Changing a nanobody against Nosema bombycis Urm1, round by round

The surface this nanobody covers on ubiquitin-related modifier 1 (Urm1) from Nosema bombycis runs across several strands, an acidic loop, a short helical stretch and the start of the C-terminal tail. Every structure and binding effect described here comes from computation, and none has been measured.

The target sequence: MLVKFSGASNEELNRTPLVLPNSFKKIKDLFEFLSKEHPETRESFLEVDGRVKDGTLVIVDDQDWELLGSEEYELKGEDIILISSLHGG

The starting nanobody: QVQLVESGGGLVQAGGSLRLSCAASGFTGSILYEAWYRQAPGKEREWVAAIFSIGGYTKYADSVKGRFTISRDNAKNTVYLQMNSLKPEDTAVYYCYVHDELKYWGQGTQVTVSA

The predicted pose of the binder on its target:
């Protein structure tokens, strides 16, 4: 699976998709792993416990995760995009 | 505070065209994701098209690709769905969805395509 980032203050994160195994059952499990194993995601996207920061958009195969069940969404090998709205404006 | 108002629905014959509008007001920040969804009677709501403000790119469901076009007029804070070559299976209530900091739905506009 690919995880892409946009709008991070860390430009290297914005440029390089992470390639991860399809071993996560729920999207929250993926995010807990990312926060722990890729701490650079914590500046703009994820809390220490893997919860998504306010103002972060999570896209699952072109759909807003909020319409798919958010944290409880069961992954099926989709590509994931996290987009930060740091200034909202 | 934030309001979404859809318009442009109606009755049209197969092969015809309609343009849906979603006028947004009350936003204090940038809108990051705007989408159209539709729901036919007795079916689940399905994603139709999206436009992302970051990067400005657009995406479509396979069933509408090449026939529908999503676009935005930033000056009017309005999102459009141009629907061409309409088919009876496009009959549904079309909903505008916006995600910035919060999630917003419009009330929907009916599109009916007769054979």
């Amino acid at each position: 699976m690919l995880v892409k980032f946009s709008g991070a203050s860390n430009e290297e994160l914005n440029r390089t998709p992470l390639v991860l195994p399809n071993s996560f059952k729920k999207i929250k499990d993926l995010f807990e792993f990312l926060s722990k194993e890729h701490p650079e995601t914590r500046e703009s996207f994820l809390e220490v416990d893997g919860r998504v920061k306010d103002g972060t958009l999570v896209i699952v195969d072109d759909q807003d995760w909020e319409l798919l069940g958010s944290e409880e969404y069961e992954l099926k090998g989709e590509d994931i995009i996290l987009i930060s709205s740091l200034h909202g404006g | 505070q934030v309001q979404l108002v859809e318009s442009g629905g109606g009755l049209v014959q197969a092969g015809g065209s309609l343009r849906l509008s979603c006028a947004a007001s009350g936003f204090t920040g940038s809108i990051l994701y705007e989408a159209w969804y539709r729901q036919a009677p007795g079916k689940e709501r399905e994603w139709v098209a999206a436009i992302f403000s970051i990067g400005g790119y657009t995406k479509y469901a396979d069933s509408v690709k090449g026939r529908f076009t999503i676009s935005r007029d930033n000056a009017k804070n309005t999102v459009y769905l141009q629907m061409n070559s309409l088919k009876p299976e496009d009959t549904a209530v079309y909903y505008c969805y916006v995600h910035d900091e919060l999630k917003y739905w419009g009330q929907g506009t009916q599109v009916t395509v007769s054979a």

Numbering is sequential along each chain and follows no antibody scheme. Changes are always in the binder, and each round is compared with the incumbent, the best design so far.

Round 1 applies G55L+E101S to the start, and the predicted effect is positive. The starting design has no dependable placement on the target, whereas this one settles with its CDR2 L55 against target I83. Leucine offers a nonpolar surface that glycine lacks, a plausible match for isoleucine. S101 in CDR3 makes no lasting contact, but losing a negative charge could help against an acidic surface, so the credit cannot be divided. Both changes enter the incumbent.

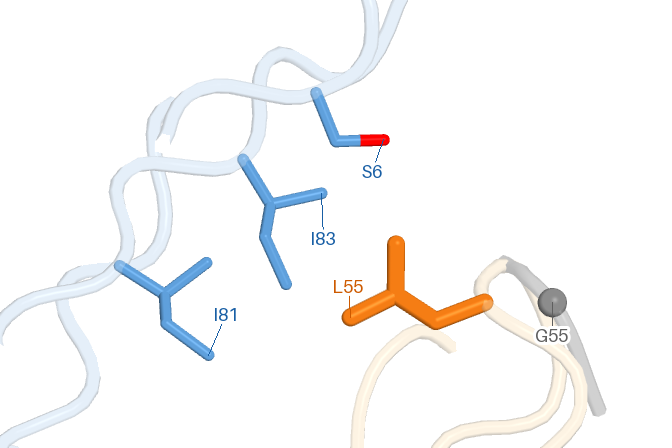
G55L is shown with target S6, I81 and I83, with the old side chain gray, the new one orange and target residues blue. Only one of the repeated predictions is pictured each time, with dashes for its possible hydrogen bonds; a bond that most other predictions lack is treated as absent in the text.

Round 2 tries Y33A+F52I+Y57S, with a strongly negative predicted effect. In the incumbent, CDR1 Y33 lies against target L57, I59, D62 and Q63 and hydrogen bonds to the D62 backbone. In CDR2, F52 rests on target I59 and D62, while Y57 only grazes target I81. With all three rings gone, the variant cannot be placed reliably. The first two seem the costlier losses, given how little the binder's Y57 touches.

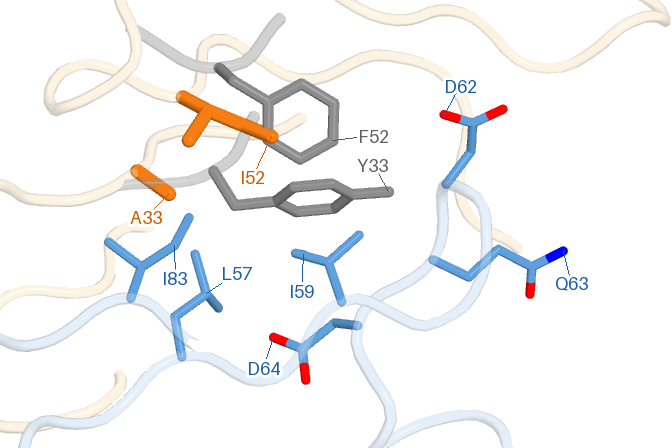
Y33A and F52I are shown with target L57, I59, D62, Q63, D64 and I83.

For round 3, L32I+I54L+K103R, the predicted effect is essentially neutral. CDR1 position 32 still meets target L57 and S85, CDR2 position 54 still brushes target I83, and arginine in CDR3 keeps the lysine's salt bridge to target E66. The binder's Y33 stops leaning on target D62. Each swap preserves the side chain's character, which probably explains why so little moves. The incumbent stays.

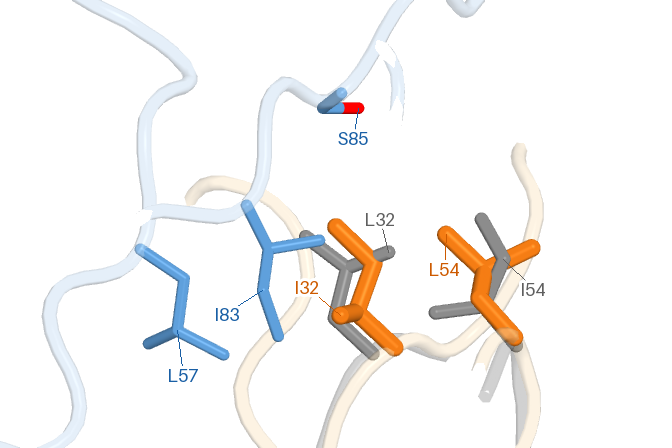
L32I and I54L are shown with target L57, I83 and S85.

Round 4 is S30Y+F52M+Y97D, and its predicted effect is heavily negative. CDR1 S30 only skims target H87 in the incumbent, but CDR3 Y97 hydrogen bonds to target D64 and lies against both D64 and L67. Aspartate would bring a like charge toward D64, and methionine lacks the flat face that F52 presents to target I59. Either could explain why no trustworthy pose emerges.

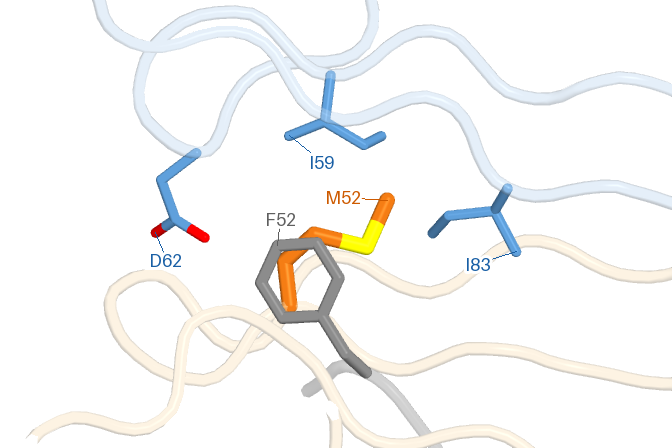
F52M is shown with target I59, D62 and I83.

S30H+Y33N+I54L follows in round 5. The predicted effect is large and negative, with no settled binding position. I54L was part of the neutral set in round 3, and the binder's S30 has little contact to lose, so suspicion falls on Y33N. Asparagine can hydrogen bond, but it is probably too short to cover target L57 and I59 while reaching the D62 backbone.

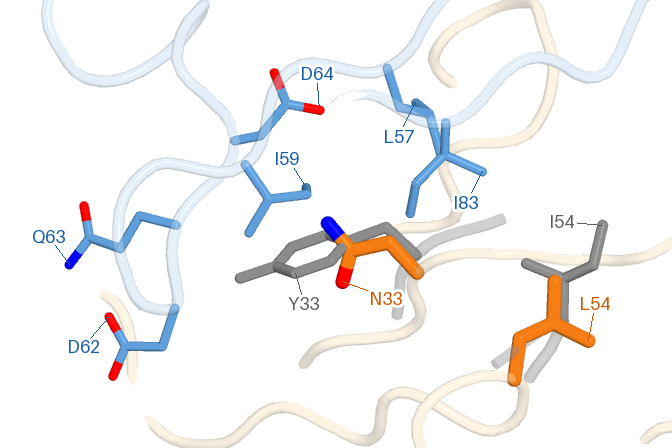
Y33N and I54L are shown with target L57, I59, D62, Q63, D64 and I83.

Round 6 pairs Y33H+H99Y, for a sharply negative predicted effect. The incumbent's CDR3 H99 touches target L57 and D64 and hydrogen bonds to the latter. The variant has no reliable pose in which to inspect either new ring. Histidine at 33 is shorter and more polar than tyrosine, but with both positions in the interface, this round cannot separate their effects.

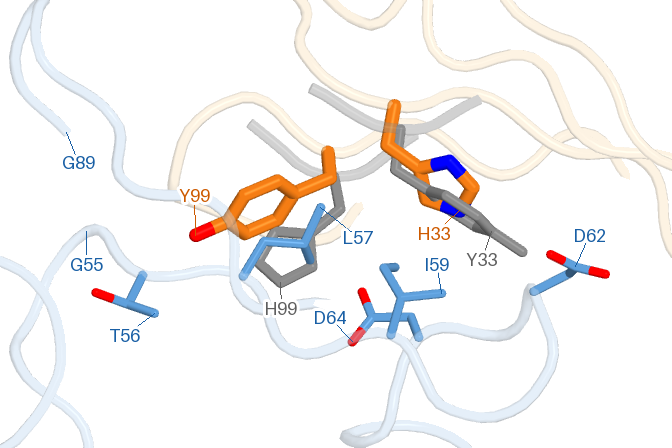
H99Y and Y33H are shown on the earlier design's pose, with target G55, T56, L57, I59, D62, D64 and G89.

With Y33L+L55E in round 7, the predicted effect is very negative, and the placement becomes uncertain. Leucine at 33 remains hydrophobic but has no hydroxyl to offer the target's D62 backbone. Glutamate at binder position 55 puts a charge where leucine met target I83, which may be costly in itself.

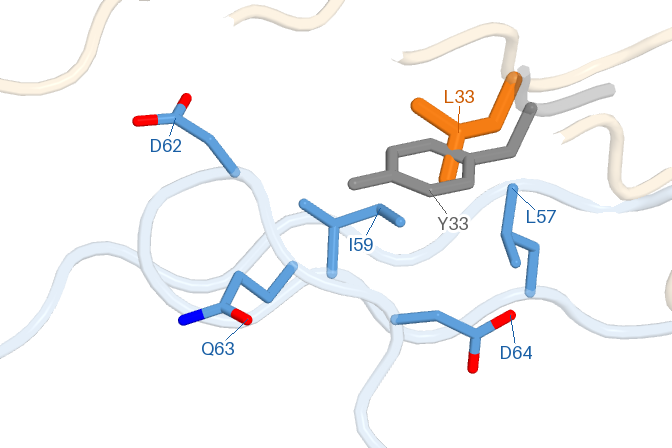
Y33L is shown with target L57, I59, D62, Q63 and D64.

Round 8 makes Y33E+L55N. Here the predicted effect is severely negative, and no convincing complex forms. Glutamate at 33 would face both the nonpolar L57 and I59 and the acidic D62 of the target, suiting neither. Asparagine at binder position 55 is about the size of leucine, but its amide is a poor partner for target I83.

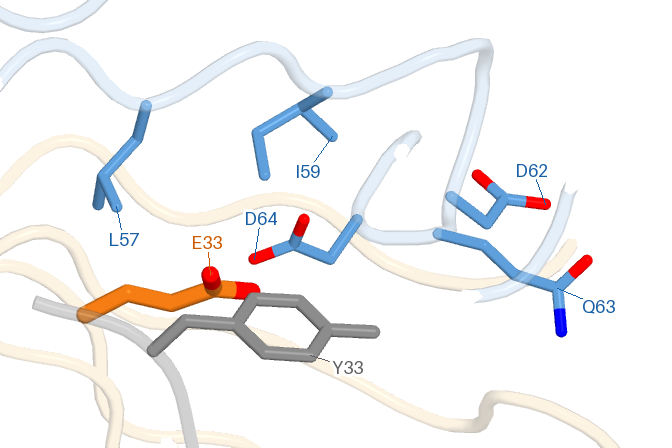
Y33E is shown with target L57, I59, D62, Q63 and D64.

Y33G+Y97G, in round 9, has a large negative predicted effect. Glycine removes the side chains that together span the target from L57 to L67 and hydrogen bond to D62 and D64. It may loosen the binder's own structure too, and the design finds no clear position.

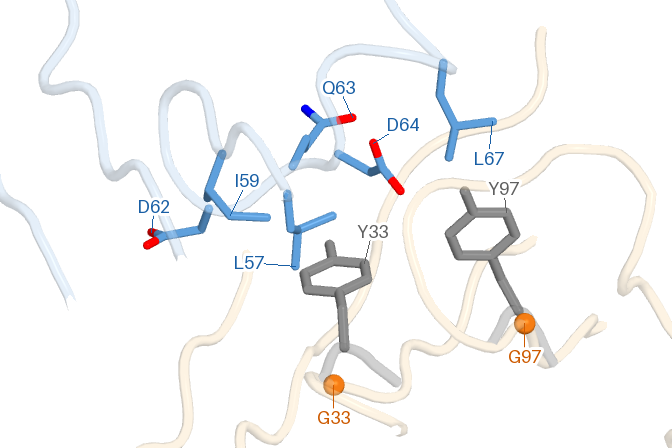
Y33G and Y97G are shown on the earlier design's pose, with target L57, I59, D62, Q63, D64 and L67.

Round 10 tests Y33R+F52I, and the predicted effect is deeply negative. Arginine might seem a natural partner for target D62, yet the tyrosine's hydrogen bond goes to that residue's backbone, and its ring covers hydrophobic side chains. Any charge attraction appears not to make up for losing both rings over target I59, since the pose is no longer dependable.

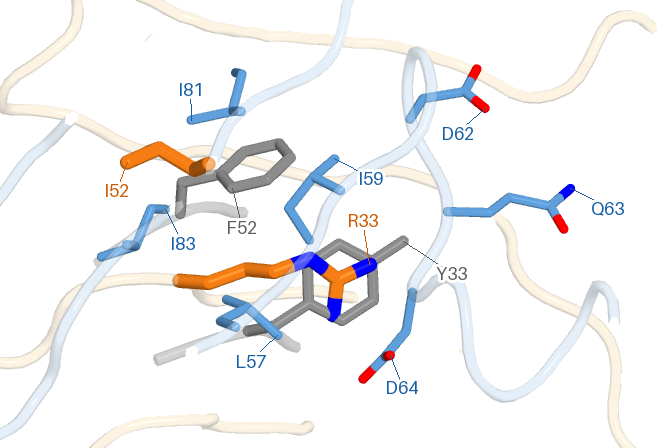
Y33R and F52I are shown with target L57, I59, D62, Q63, D64, I81 and I83.

In round 11, L55G+Y97M, the predicted effect is strongly negative. Returning to glycine removes the leucine that touched target I83. Methionine at 97 could in principle meet target L67, but cannot reproduce the hydroxyl's bond to D64. The variant is not placed with any certainty, and either loss could be responsible.

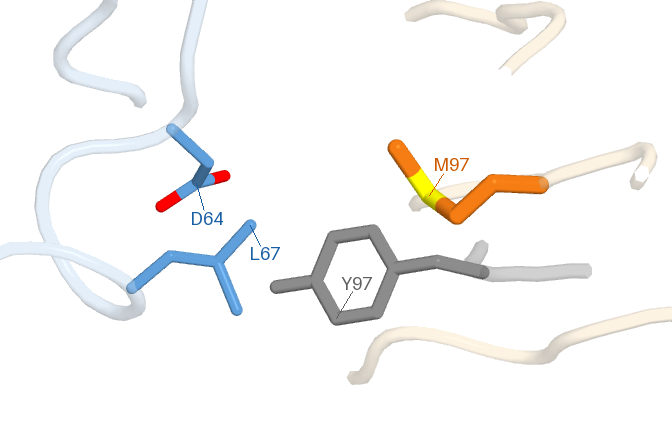
Y97M is shown with target D64 and L67.

Round 12 combines S30L+Y33H and gives a heavily negative predicted effect, without a credible pose. Histidine now accompanies a change at a binder position that scarcely reaches target H87. That suggests a ring alone is not enough at 33, and that tyrosine's reach to the target's D62 backbone matters, although S30L could be doing harm of its own.

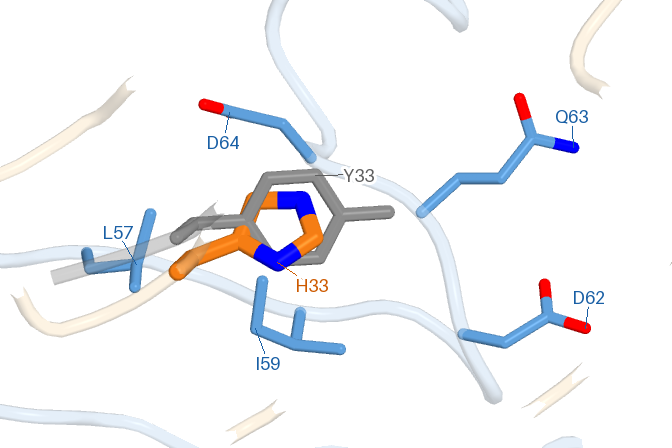
Y33H is shown with target L57, I59, D62, Q63 and D64.

The predicted effect of round 13, Y97E+K103I, is large and negative. Glutamate replaces a hydrogen bond donor to target D64 with a like charge, while isoleucine gives up the salt bridge to target E66. Both work against the acidic stretch, a likely reason the binder no longer settles anywhere.

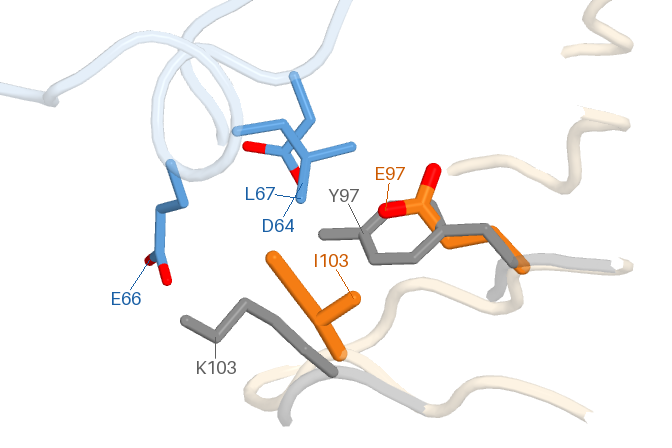
Y97E and K103I are shown on the earlier design's pose, with target D64, E66 and L67.

Round 14 brings G29Y+H99Y, and the predicted effect is strongly positive. Y99 gives up histidine's contact with target D64, stays against L57 and hydrogen bonds to the target backbone at G55 and I83, probably thanks to its longer reach. CDR1 Y29 has no consistent contact, though an indirect contribution is possible.

The surroundings shift as well. Binder R45 now meets target L67, I54 meets target S6, and K103 meets target D64, while Y33 no longer leans on D62, nor Y97 on L67. Because H99Y also appeared in round 6, that result now points more toward Y33H. This design becomes the incumbent.

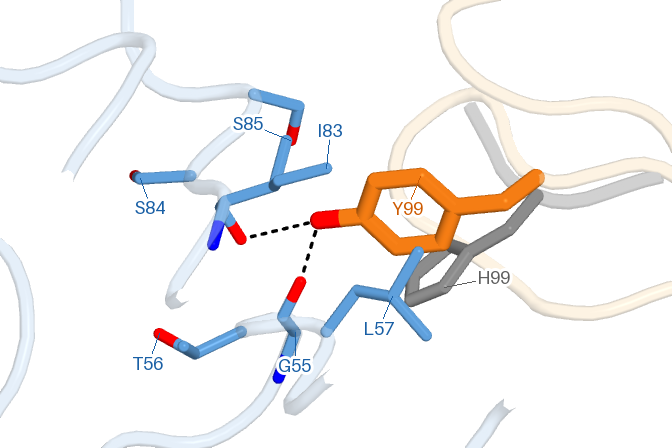
H99Y is shown with the old binder laid onto the new pose, beside target G55, T56, L57, I83, S84 and S85.

Round 15 makes Y33R+Y99H+L102G, with a very negative predicted effect and no reliable placement. It removes the tyrosines that flank target L57 and bond to the target backbone. CDR3 L102 has no steady contact to lose, though glycine could make the loop floppier. Histidine at 99 did support a pose earlier, so that reversal alone seems an incomplete explanation.

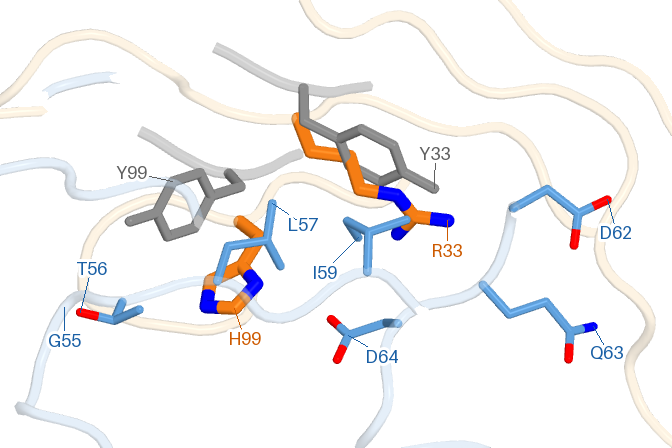
Y99H and Y33R are shown with target G55, T56, L57, I59, D62, Q63 and D64.

For I54E+Y57T+D100S in round 16, the predicted effect is positive. The binder's I54 lay against target S6 and I83, whereas E54 only brushes S6, and T57 loses tyrosine's faint contact with target I81. CDR3 position 100 goes from grazing target S85 to making a backbone hydrogen bond with it. Binder F52 gains contact with I81, and W105 loses its contact with L67. The new bond and closer fit of F52 may outweigh the losses, but no change is isolated. All three are kept.

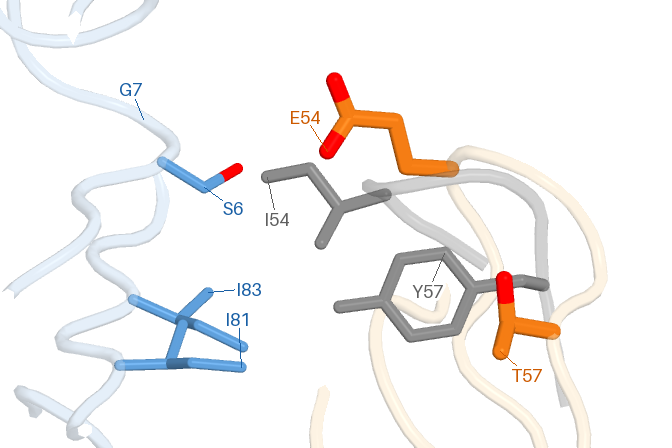
I54E and Y57T are shown with target S6, G7, I81 and I83.

The best design overall carries G29Y+I54E+G55L+Y57T+H99Y+D100S+E101S. Its predicted binding is far better than the start's, and its interface is modelled with confidence.

Its sequence: QVQLVESGGGLVQAGGSLRLSCAASGFTYSILYEAWYRQAPGKEREWVAAIFSELGTTKYADSVKGRFTISRDNAKNTVYLQMNSLKPEDTAVYYCYVYSSLKYWGQGTQVTVSA

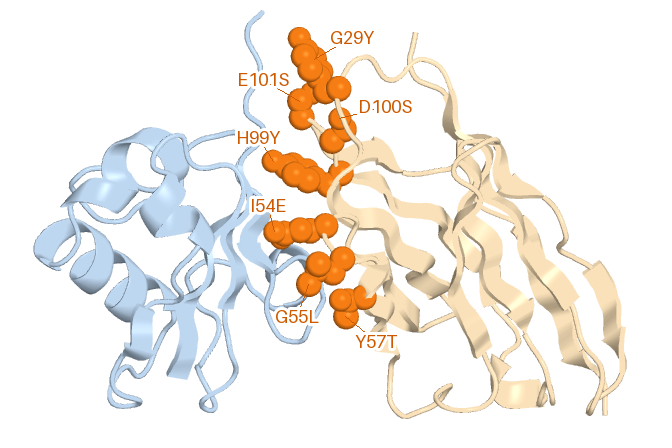
The whole final complex is shown with the target pale blue, the binder pale orange and side chains that differ from the start as orange spheres.

What the predictions favor on this target is aromatic cover for its hydrophobic strands, combined with hydrogen bonds to its backbone. Binder Y33 covers target L57 and I59 and bonds to the D62 backbone. Y99 also meets L57, and in the final model bonds to the target backbone at G55 and S85. F52 covers target I59, D62 and I81, while an aliphatic residue at 32 meets target I83 and S85. Toward the tail, binder S100 bonds to S85 and Y29 now touches H87.

On the acidic side, the predictions favor donors and positive charge: binder Y97 for target D64, and K103 for D64 and E66, with arginine apparently tolerated. Binder K59 and framework W47 lie against target D62, and framework Y37 and R45 against L67. Leucine at binder position 55 is worth retaining, although it is not among the final model's main contacts, while 54 and 57 accept polar residues.

Avoid replacing Y33, F52 or Y97, aiming acids at the target's D62 to E66 stretch, or removing the charge at 103. Every variant that did so fared far worse in prediction, though each carried more than one change.